Client: The target is apolipoprotein D from Labrus bergylta: SFYFLDLCPKAAVQENFDAARYLGKWYDIQRLPHSFQKGECCTATYSLKSPGVIGVMNQELLADGTINSISGSAWAKDASEPAKLLVSFFEFSPPASYWVLSTDYDNYSLVYSCTDLGVAHVEFAWIMSRQPTLSEETLEDLHSTLMSIGVKVEKLLTTNQDPALCSAM

The starting minibinder is: EEYYGMSEKEYKKFILDKLFKEFEEVVDERYKFLLKELKKMMEEDIEEMSMEEFKKFVKEFKRKLKKAKKKKKKKKQ

Consultant: All structures and binding effects here are model predictions, not experimental findings.

Client: The first round makes two swaps in binder helix 3, F57→W and K64→Y. F57 touches target L5, while K64 hydrogen-bonds to the L5 backbone and touches L5 and V119. How would you characterise the predicted outcome?

Consultant: Impaired binding, so the starting design remains the parent sequence. W57 adds a hydrogen bond to target Y3, but Y64, lying against L5, D6 and V119, loses the backbone bond. That loss may matter, though either swap could be responsible.

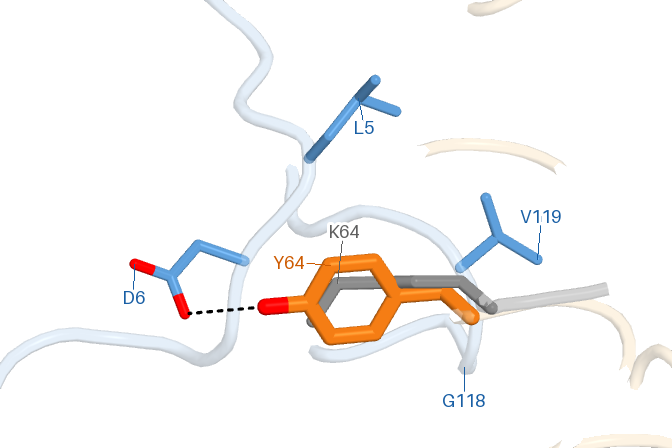
K64→Y beside target L5, D6, G118 and V119, with the old side chain gray, the new one orange and target residues blue. Dashes in these pictures mark polar contacts in a single prediction; the text goes by what most predictions agree on, which may be fewer bonds.

Client: Binder loop residue Y31 rests on target P94, T115 and L117. Does Y31→H weaken or strengthen the predicted grip?

Consultant: Neither, it is essentially unchanged, and Y31 stays. Histidine keeps the same partners, so a smaller ring seems sufficient.

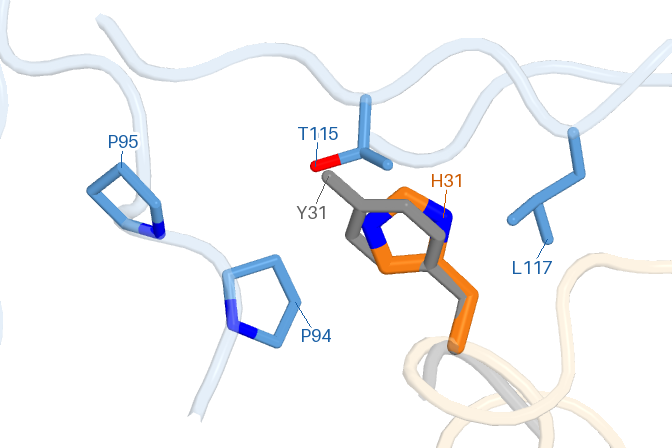
Y31→H with target P94, P95, T115 and L117.

Client: L38, in binder helix 2, contacts target Y3 and V122. Does L38→F improve predicted binding?

Consultant: No, it makes it worse, so L38 stays. The ring keeps V122 but trades Y3 for A120, and binder L34 loses target L117. The extra bulk may disturb neighbouring packing.

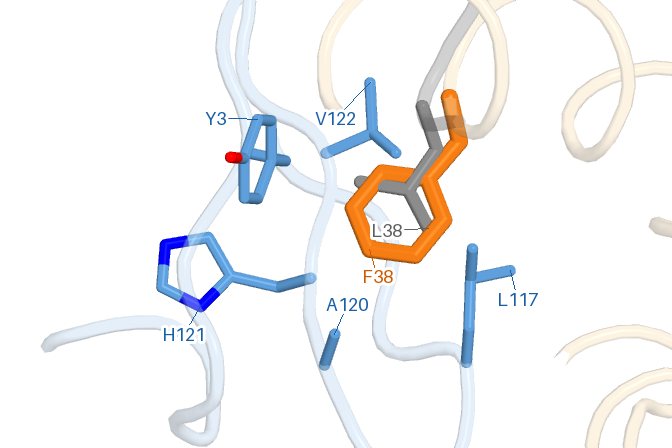
L38→F among target Y3, L117, A120, H121 and V122.

Client: A68, in binder helix 3, has no steady target contact. If A68→M were the only difference from the parent sequence, would predicted binding remain the same?

Consultant: No, it would increase, and M68 joins the parent sequence. Methionine reaches target L117 and G118, plausibly covering more of that nonpolar loop in this setting.

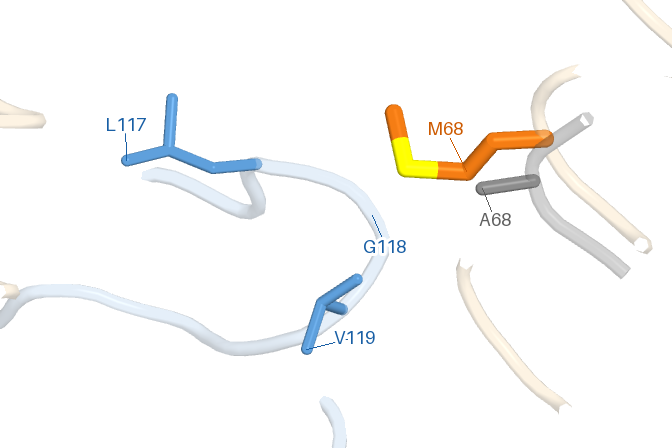
A68→M beside target L117, G118 and V119.

Client: On the same helix, binder L65 touches target V119. Characterise the expected outcome of L65→W.

Consultant: Severely impaired binding is predicted, so L65 is kept. Tryptophan still touches only V119. The contacts don't explain the drop, though the ring may be too large.

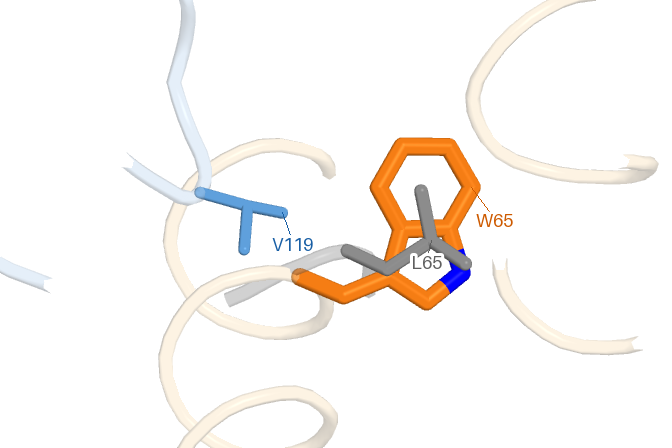
L65→W next to target V119.

Client: Binder K64 bonds to the target's L5 backbone and lies against V119. Does K64→F alone weaken or strengthen the modelled grip?

Consultant: It weakens it greatly, and K64 stays. Phenylalanine meets target F4 and V119, while binder F57 shifts from L5 to F4. Both aromatics tried at 64 lose the backbone bond, suggesting that lysine's amino group anchors this part of the target.

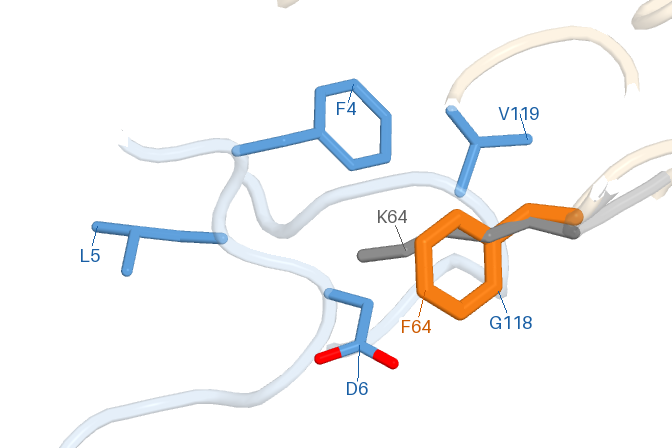
K64→F with target F4, L5, D6, G118 and V119.

Client: F23, in binder helix 1, sits against target L117 and V119. Is F23→Y expected to improve binding?

Consultant: No, it's roughly neutral, so F23 remains. Tyrosine keeps both contacts and hydrogen-bonds to both residues' backbones. Those bonds may merely repay the cost of taking polar groups out of water.

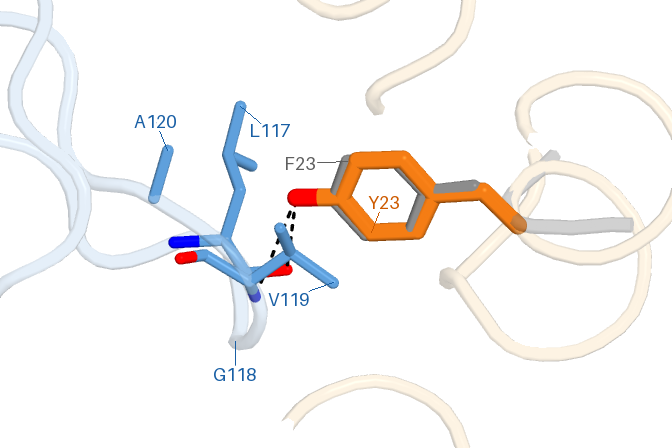
F23→Y beside target L117, G118, V119 and A120.

Client: M41, in binder helix 2, touches target F4. With M41→R as the only change, would predicted binding stay the same?

Consultant: No, it would increase, and R41 is carried forward. Arginine keeps F4 and hydrogen-bonds to the backbones of target P33 and E123, while binder D45 gains a salt bridge to target K155. Its long stem and polar tip probably suit a site offering both a ring and backbone oxygens.

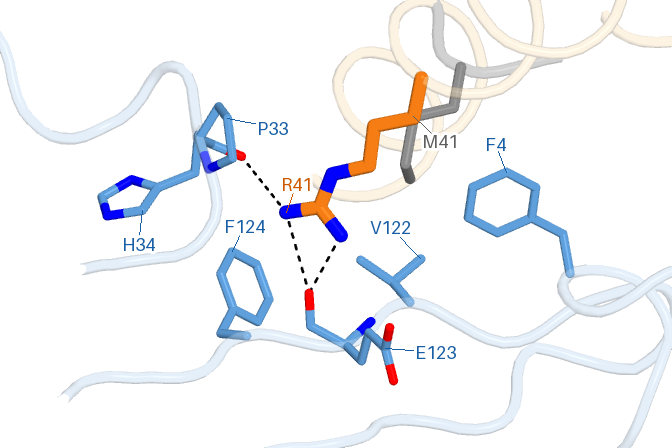
M41→R among target F4, P33, H34, V122, E123 and F124.

Client: This round pairs R41→Y with E60→I. Binder R41 has the contacts just described, and E60, in helix 3, touches target L5. What is the predicted outcome?

Consultant: Greatly impaired binding, so neither swap is kept. I60 still meets L5, but Y41 only grazes target Y3, F4 and P33. Losing arginine's backbone bonds is a plausible cause, although the swaps can't be judged separately.

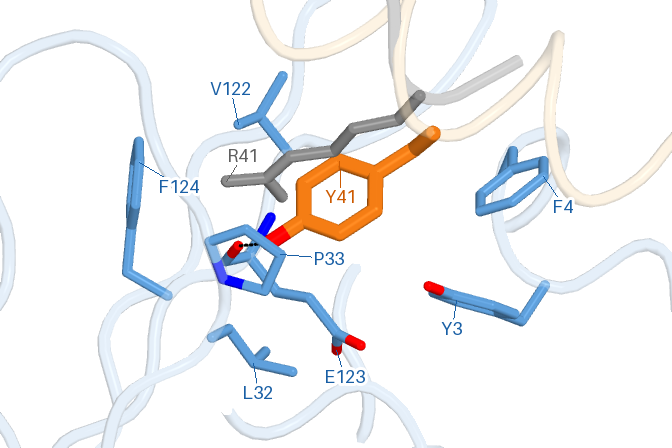
R41→Y with target Y3, F4, L32, P33, V122, E123 and F124.

Client: K76, at the end of binder helix 3, makes no lasting target contact. Does K76→E loosen or tighten the computed grip?

Consultant: Neither, and the parent sequence stands. Glutamate also stays clear of the target, which probably explains why reversing the charge matters so little.

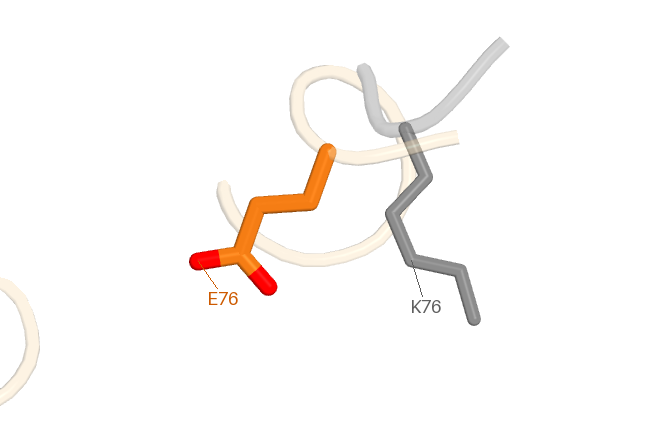
K76→E, with no target residue close enough to be drawn.

Client: Binder E37, in helix 2, touches target H34 and hydrogen-bonds to S35, including its backbone. K74, in helix 3, has no steady contact. Do E37→I and K74→A together improve predicted binding?

Consultant: Yes, and both enter the parent sequence. I37 gives up the hydrogen bonds and nestles against target H34, F36 and F124, while A74 stays off the interface. A nonpolar side chain plausibly suits that cluster of rings, but neither swap is isolated.

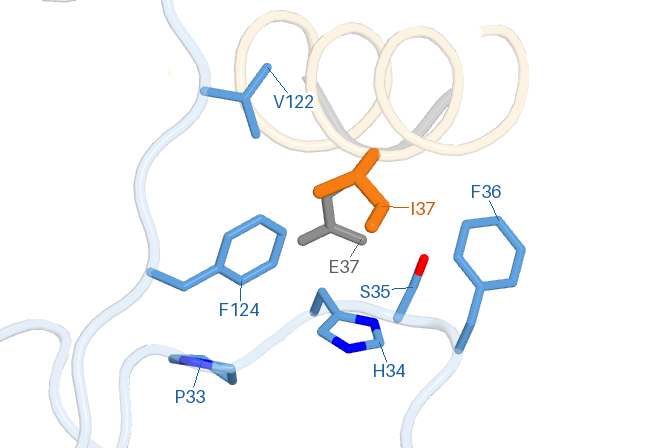
E37→I among target P33, H34, S35, F36, V122 and F124.

Client: Binder D45, in helix 2, touches target F4 and forms the salt bridge with K155. With only D45→N, would predicted binding remain the same?

Consultant: Yes, about the same, and D45 stays. Asparagine keeps F4 without the salt bridge, so that charge pair appears to contribute little.

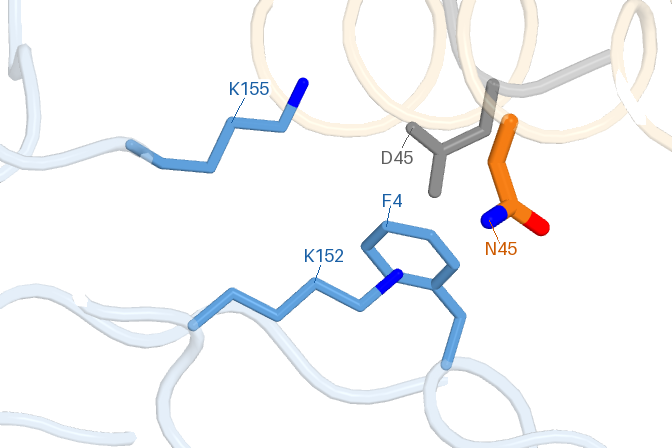
D45→N near target F4, K152 and K155.

Client: Binder M68 now contacts target L117, G118 and V119. Characterise the modelled outcome of the reversal M68→A.

Consultant: Essentially unchanged binding is predicted, and M68 is retained. Alanine only brushes V119, while binder F23 gains target A120 and binder L34 replaces L35 against target L117. Such adjustments may compensate, so methionine's earlier benefit seems to depend on the surrounding sequence.

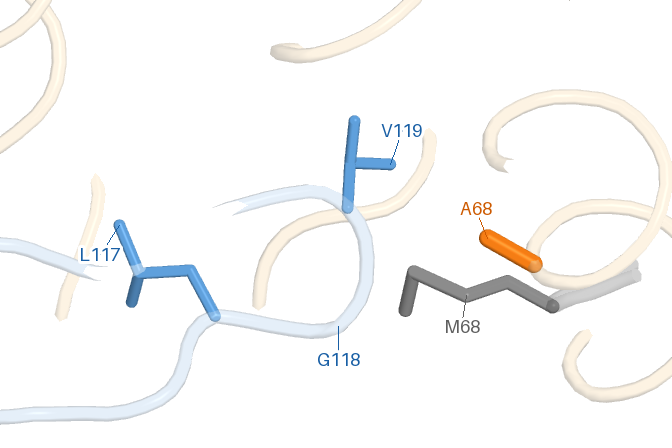
M68→A beside target L117, G118 and V119.

Client: Binder I37 sits against target H34, F36 and F124. Is I37→R expected to weaken or strengthen the grip?

Consultant: To weaken it sharply, so I37 stays. Arginine leaves H34 and F36, touches V122 and F124, and bonds to the target's P33 and E123 backbones, while binder R41 loses its P33 bond. The two arginines probably compete for one site, at the cost of isoleucine's packing.

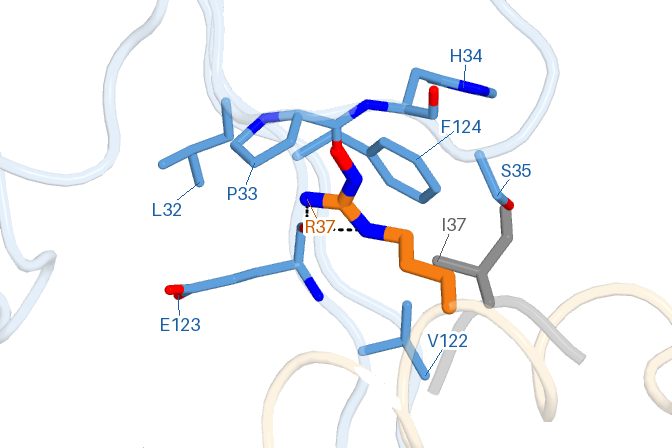
I37→R with target L32, P33, H34, S35, V122, E123 and F124.

Client: Binder F23 still meets target L117 and V119. Does F23→V improve predicted binding?

Consultant: No, it's roughly neutral, and F23 is kept. Valine touches only V119, and binder L65 loses that contact. With tyrosine also neutral, this position seems tolerant.

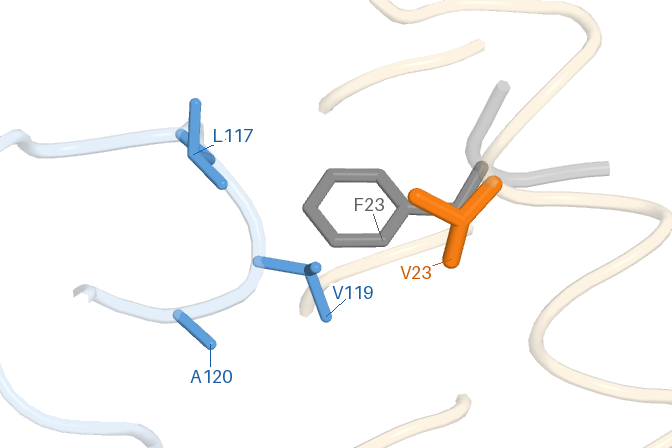
F23→V near target L117, V119 and A120.

Client: Which design is best overall?

Consultant: The parent sequence carrying E37→I, M41→R, A68→M and K74→A. It is predicted to bind far better than the start, with a confidently modelled interface: EEYYGMSEKEYKKFILDKLFKEFEEVVDERYKFLLKILKKRMEEDIEEMSMEEFKKFVKEFKRKLKKMKKKKKAKKQ

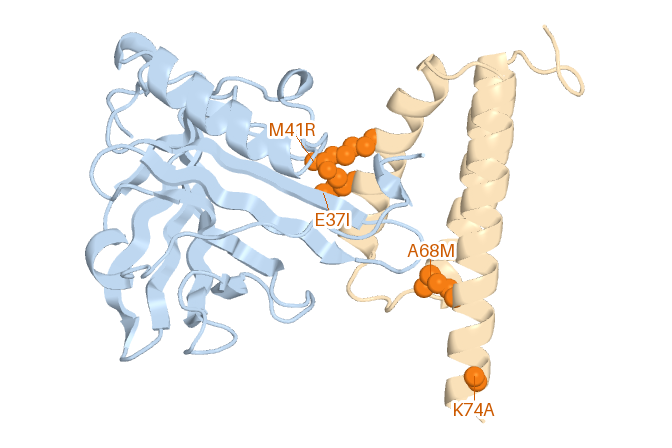
The final complex, with the target pale blue, the binder pale orange and side chains that differ from the start as orange spheres.

Client: What does this target want from a binder?

Consultant: The predictions favor nonpolar coverage of target F4, L5, L117, V119 and V122, mainly from binder helices 2 and 3, together with long side chains that reach the target's backbone. On the binder, that means arginine at 41 for target P33 and E123, and lysine at 64 for target L5. They also favor isoleucine at 37 against target H34, F36 and F124, and leucine at 38 and 65. Methionine at 68 helps in one setting but is dispensable in another, and positions 23, 31, 45 and 76 tolerate the swaps tried.

The predictions argue against bulky aromatics at 38, 64 and 65, a second arginine at 37, and tyrosine at 41 paired with isoleucine at 60. An extra hydrogen bond or salt bridge does not by itself bring better predicted binding.